# A Minibinder Interface with Rice Expansin-like A4

The target is the expansin-like EG45 domain of Expansin-like A4 from *Oryza sativa* subsp. *japonica*.

Target sequence: GGACGFGAAPMELNVAAVTADLFRHGHACGACYQLRCRDRRLCGEDGVKVVVADMAKQPEQEGEMNRTAGGSLQFRITEDAFAAMAKQGVSAHELTRQRTLEVDFRRIPCEYRES

Starting binder: NELSEKTEKQLDKINEQIRKLAKKHGIKLIAEKGGPPFFQYYKKLVKYPEIKKLIEKHNKLIDEHSYWFKKPVKMKEIIN

Folding the sequences together gives this model.
Amino acid sequence: GGACGFGAAPMELNVAAVTADLFRHGHACGACYQLRCRDRRLCGEDGVKVVVADMAKQPEQEGEMNRTAGGSLQFRITEDAFAAMAKQGVSAHELTRQRTLEVDFRRIPCEYRES
Amino acid sequence: NELSEKTEKQLDKINEQIRKLAKKHGIKLIAEKGGPPFFQYYKKLVKYPEIKKLIEKHNKLIDEHSYWFKKPVKMKEIIN
Repeated sequence: GGACGFGAAPMELNVAAVTADLFRHGHACGACYQLRCRDRRLCGEDGVKVVVADMAKQPEQEGEMNRTAGGSLQFRITEDAFAAMAKQGVSAHELTRQRTLEVDFRRIPCEYRES
Repeated sequence: NELSEKTEKQLDKINEQIRKLAKKHGIKLIAEKGGPPFFQYYKKLVKYPEIKKLIEKHNKLIDEHSYWFKKPVKMKEIIN
């Protein structure tokens, strides 16, 4: 599964797909990032931690939802990972309803456990 | 990229060193591309002190040089 070839190996982190500019022909495979959305009403300070396991298609290839973004979409994550960005006490549905979010991100060391 | 080109090249060298040592010790890594090679086999790799030191160096470089990327970036929630 996925463009990184990780298959069914166990992973403790949420997986992400990144667009080609971040994927860099596989150089990003296995890299971990912290994503934090910006709406102070809805978004927690710690955000969510993900590992790159795939390359994401640009929005134009999947539809017209981000026509004005100019290729700014950089991460696709699971609904659970998206919801994990929600501030404590905020319904995850309020956050996931938005379908796309502006985020800050940074490279982090991976937190991997073999179990 | 949120890391400088210099830092990325340093990480690439460390990752290649880890791949060579893993192969020497019979550890078959899944990621054969240029990225970090250790996330799924961490416990096996750290049993070897020379590999553990390289992973620590890798992680220290990230901790010291990564910053929150400040440009607006959109994220799409699609995976079910």

All structures and binding outcomes described here are computed, not measured.

## The C-terminal strand and its helical neighbours

The D63->G, I79->D variant probably binds worse than the starting design, according to the prediction. In helix 3, G63 gives up most of the aspartate's contact with target P109. On the strand, I79 lies against target R76 and I77, whereas D79 puts a negative charge beside target E79. Repulsion may contribute, although the whole pose also shifts. The starting design remains the incumbent, the best so far.

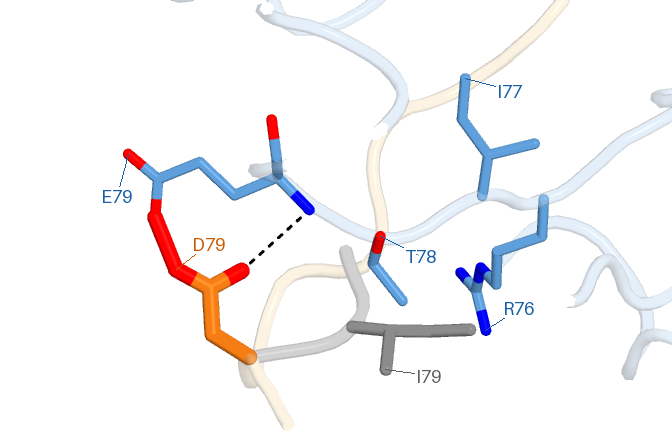
I79->D beside target R76, I77 and E79, with the old side chain gray, the new one orange and target residues blue. Here and below, any dashes link polar atoms that lie close in one sampled model; the text counts only contacts that most of the models share.

With Y42->F and V73->Q, the modelled complex seems about as tightly bound, and the incumbent stands. F42 in helix 2 still meets target Y112, suggesting that the hydroxyl is dispensable. Loop residue 73 trades target V103 and F105 for contacts that include hydrogen bonds to target S72, perhaps an even exchange.

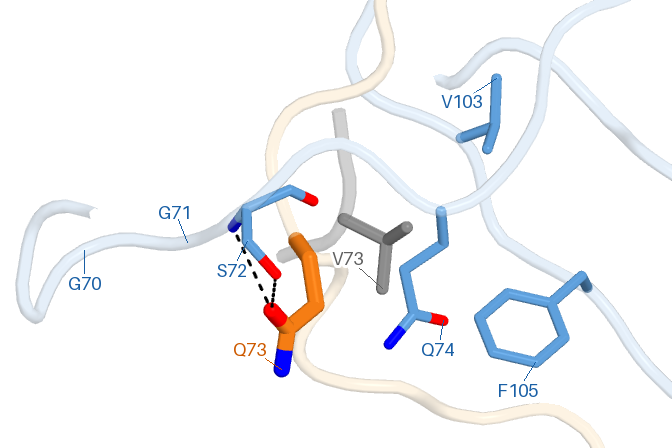
V73->Q among target S72, Q74, V103 and F105.

Carrying F39->I and M75->A, the binder is slightly improved in predicted binding and becomes the incumbent. I39 in helix 2 keeps the phenylalanine's partners and adds target L13, V51 and C110. A75 retains its backbone hydrogen bond to target L101 but withdraws from the hydrophobic patch around target I77, F82 and M85. New backbone bonds from binder K74 and K76 may compensate, though neither substitution can be credited alone.

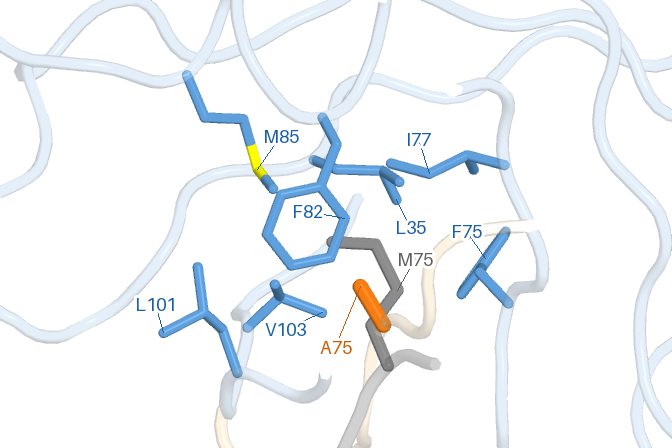
M75->A facing target I77, F82, M85, L101 and V103.

## The loops and helix 3

The next design introduces G35->P and Q40->A, and predicted affinity worsens. The backbone of loop residue G35 bonds to target G26 and H27, while Q40 in helix 2 bonds to the backbone of target F6. All these hydrogen bonds disappear, plausibly because proline lacks an amide hydrogen and alanine a polar side chain. Neither substitution is kept.

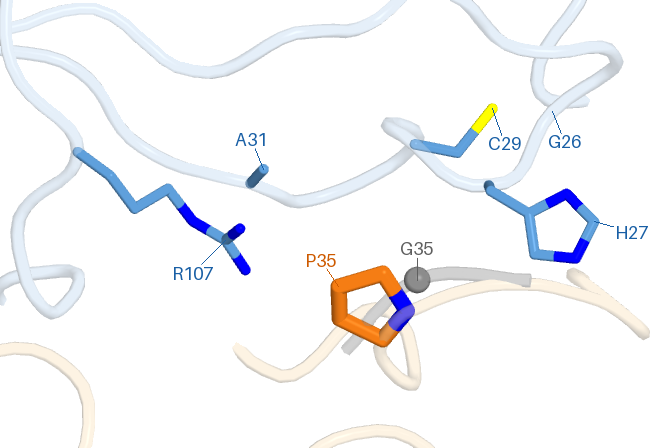
G35->P near target G26, H27 and C29.

For F38->L with F69->P, the computed result is a slight gain in affinity, and both enter the incumbent. Loop residue 38 exchanges a backbone bond to target Y112 for nonpolar contact with target F6 and M11. That packing, along with new salt bridges from helix 1 to target R24 and R107, may outweigh the backbone bond to target F105 that P69 forfeits.

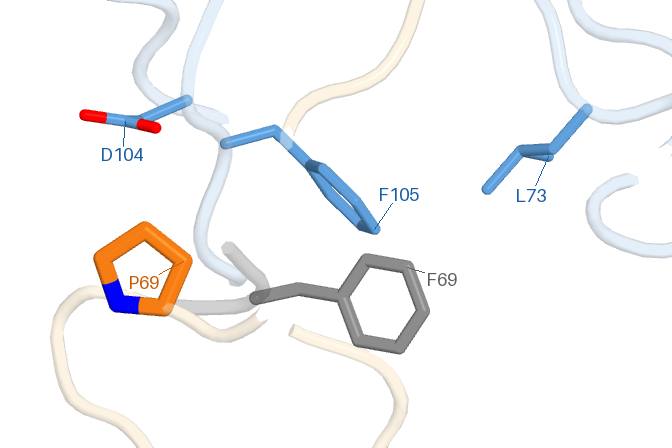
F69->P alongside target D104 and F105.

Applied to this binder, P36->I and I62->W are predicted to be severely detrimental and are discarded. In the incumbent, P36 rests on target G30 and A31, and I62 in helix 3 fits against target R107, I108 and P109. Larger side chains may crowd these sites, but the variant yields no reliable structure from which to judge.

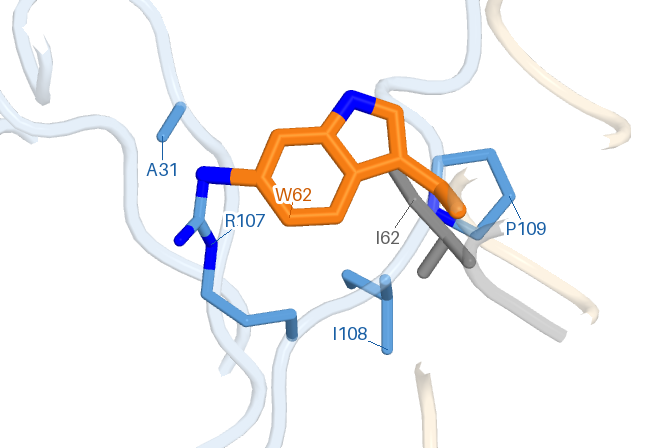
I62->W with target R107, I108 and P109.

The L38->I, N59->D variant is expected to bind about as well as the incumbent, which stays. Residue 38 moves from target F6 and M11 to target Y112. D59 in helix 3 still touches target P109 and adds a hydrogen bond to target Y112, with no evident net benefit.

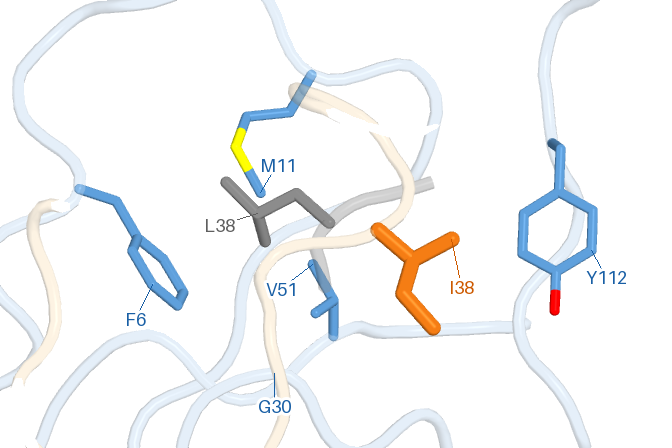
L38->I among target F6, M11 and Y112.

With P36->V and I78->L, the modelled complex seems more loosely bound, so neither is retained. L78 on the strand preserves the isoleucine's contacts with target R76 and I77, whereas V36 loses target G30 and A31 and finds no stable partner. Suspicion therefore falls on the loop, which proline's ring may hold in shape.

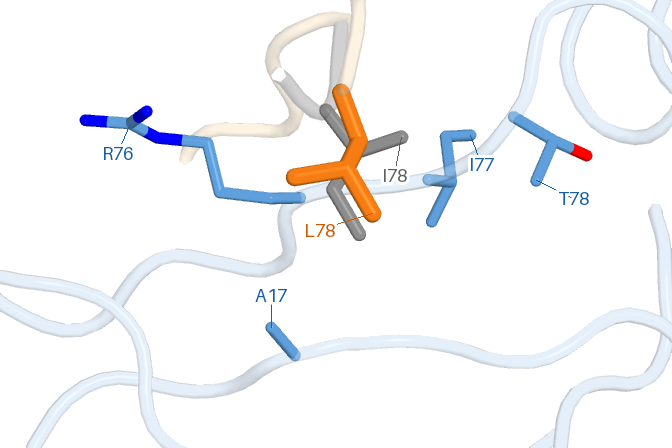
I78->L against target R76 and I77.

Carrying Y67->K and K76->E, the binder is essentially unchanged in predicted binding, and the incumbent holds. Loop residue 67 only grazes the target in either form. On the strand, E76 turns a like-charge encounter with target R76 into a salt bridge while keeping its backbone bonds. The contacts do not explain why no gain follows.

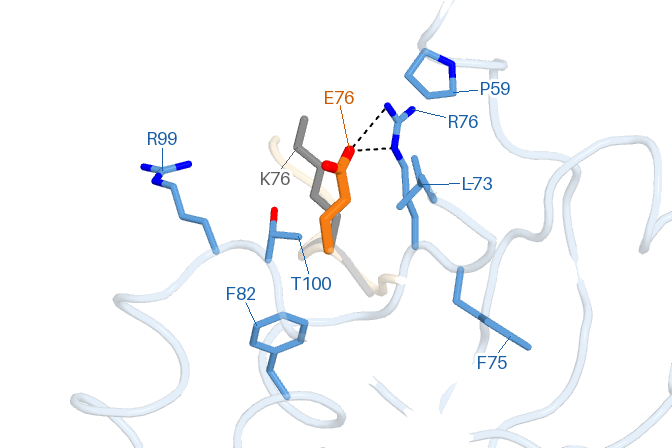
K76->E near target L73, R76 and T100.

When P36->I is paired with P69->Y, predicted affinity falls, and the pair is dropped. Y69 recovers the backbone bond to target F105 and leans on target L73, but I36 makes only glancing contact with target G30. All three designs that replace P36 fare worse, which implicates that position, although it never changes alone.

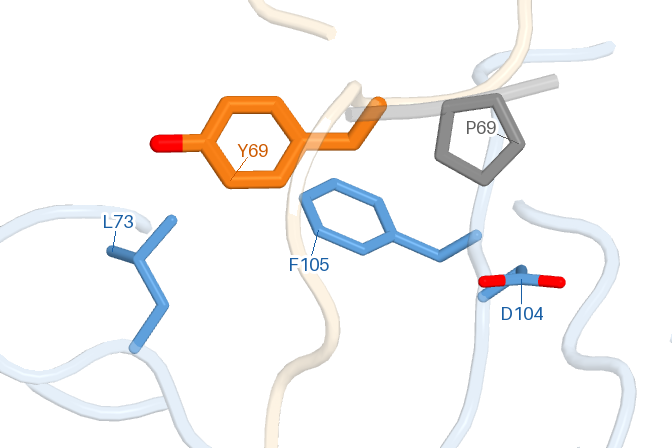
P69->Y beside target L73, D104 and F105.

For L38->I with I62->T, the prediction is a loss of affinity, leaving the incumbent in place. I38 keeps target F6 but loses M11, while T62 still meets target R107, I108 and P109. Since L38->I appears earlier in a neutral design, the smaller, more polar threonine is the likelier cause, perhaps covering the same surface less well.

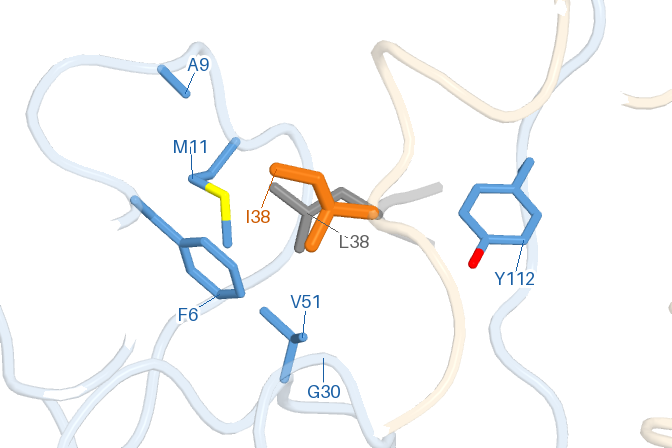
L38->I with target F6, A9 and M11.

## The strand and helix 1

Applied to the incumbent, V73->S and E77->I are predicted to benefit binding, and both are carried forward. Binder E77 sits near the like charge of target E79. Its replacement reaches into the hydrophobic patch of target L35, I77, F82, M85, L101 and V103, much of which binder M75 covers in the starting design. S73 leaves target L73 and F75 and hydrogen-bonds to target D104.

The strand pairing also slides by two residues: the backbone bond to target V103 passes from binder position 73 to 75, and that to target L101 from 75 to 77. The substitutions plausibly cooperate, placing a nonpolar side chain in the patch and a hydroxyl beside the aspartate.

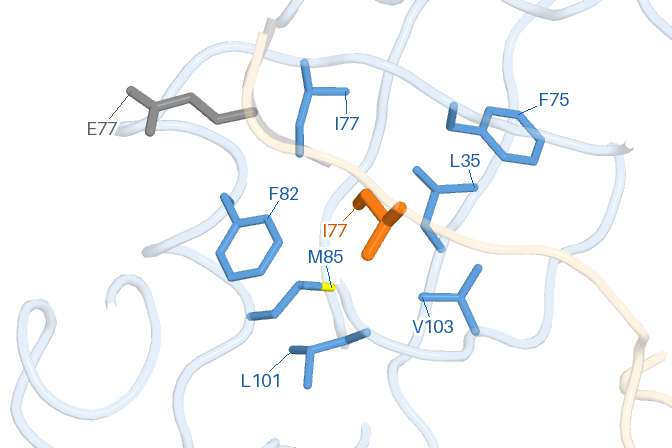
E77->I among target L35, F82, M85, L101 and V103, with the old binder laid onto the new pose.

The E8->Y, D12->F variant is predicted to bind about as well and is not adopted. These helix 1 positions lose their salt bridges to target R24 and R107, but Y8 stays against target R24 and F12 against target H27. Aromatic packing and a new bridge from binder E5 to target R24 may make up the difference.

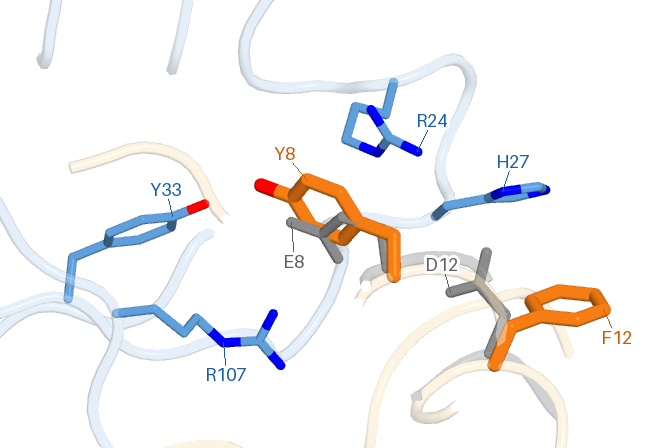
E8->Y and D12->F facing target R24, H27 and R107.

With A75->Y and I78->H, the computed complex seems looser, and the incumbent stays. Both strand residues keep their backbone bonds, and Y75 adds contact with target S72. H78 leaves target R76 and hydrogen-bonds to target Q74. Lost aliphatic packing or the tyrosine's bulk could be responsible, but the contacts do not settle it.

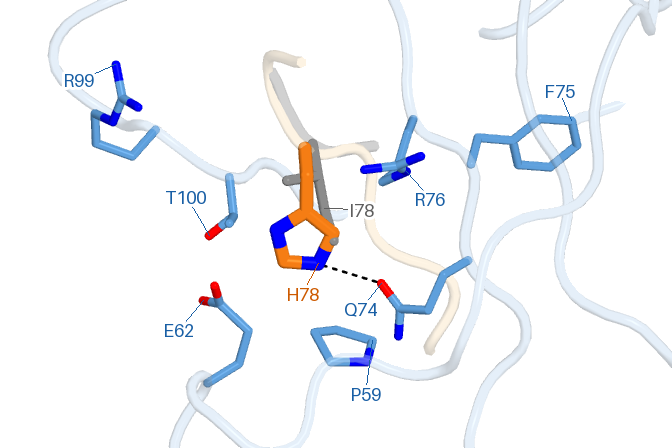
I78->H near target P59, E62, Q74 and R76.

Carrying I78->K and I79->D, the binder is impaired in predicted binding, and neither substitution is kept. K78 forms a salt bridge with target D54, and D79 another with target R99. However, position 78 loses target Q74 and T100, while position 79 loses target F82, T96 and its backbone bond to R99. The ion pairs apparently fail to repay the lost packing and strand pairing.

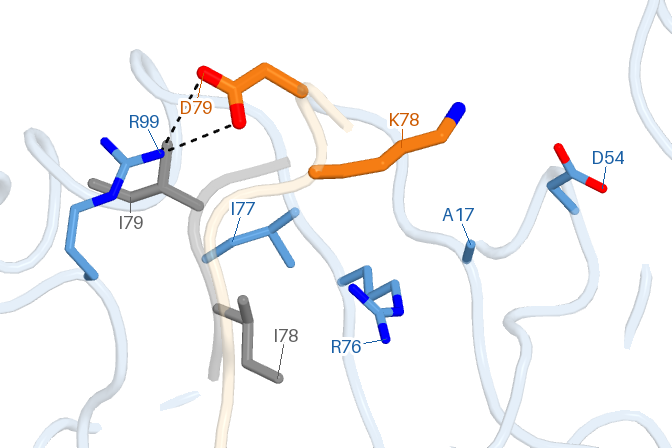
I78->K and I79->D with target D54, R76 and R99, the old binder laid onto the new pose.

On introducing D12->K and P72->L, predicted affinity declines, and the incumbent is retained. Loop residue 72 touches target R38 either way. K12 loses the aspartate's salt bridge to target R24 and hydrogen bond to target H27. Because an earlier design tolerates F12, the trouble may lie in adding positive charge and losing contact with target H27, more than in removing the acid.

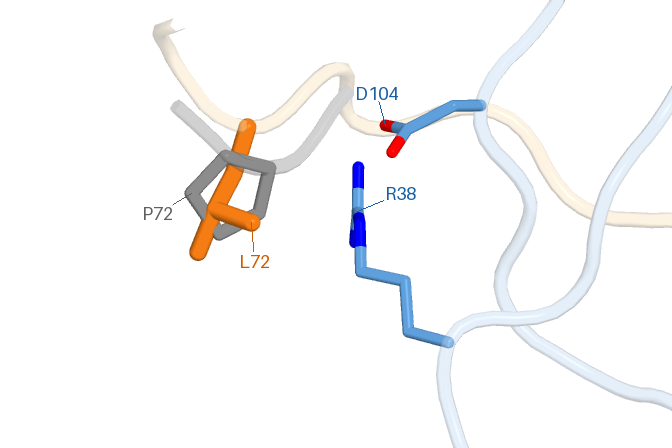
P72->L beside target R38 and D104.

## The interface as a whole

The best design combines F38->L, F39->I, F69->P, V73->S, M75->A and E77->I, and is predicted to bind far better than the start.

Final binder: NELSEKTEKQLDKINEQIRKLAKKHGIKLIAEKGGPPLIQYYKKLVKYPEIKKLIEKHNKLIDEHSYWPKKPSKAKIIIN

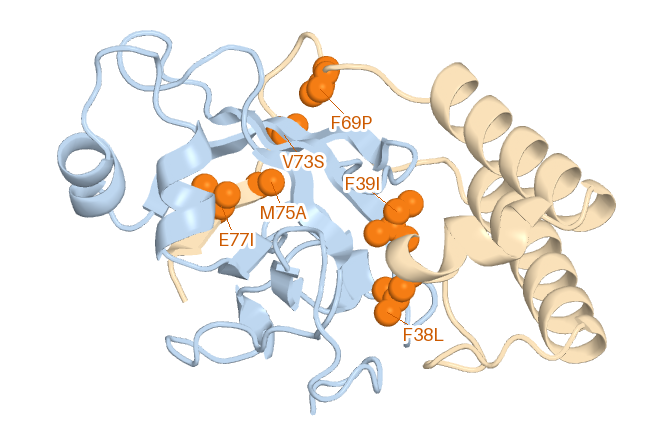
The final complex, with the target pale blue, the binder pale orange and side chains that differ from the start as orange spheres.

Since substitutions come in pairs, preferences at single positions are inferences. The predictions favor a binder strand, residues 75 to 79, that pairs with the target backbone and sets I77 into the hydrophobic patch around target F82. Small residues at binder positions 73 and 75 suit this arrangement, as do aliphatic ones at 78 and 79.

Elsewhere they favor binder G35 and P36 against the target's H27 to A31 segment, aliphatic residues at 38 and 39, and I62 against target R107 to P109. Helix 1 accepts acidic or aromatic side chains at 8 and 12. The predictions disfavor replacing binder G35, P36 or I62, placing lysine at 12, and trading the nonpolar end of the strand for charged residues, even when these form salt bridges.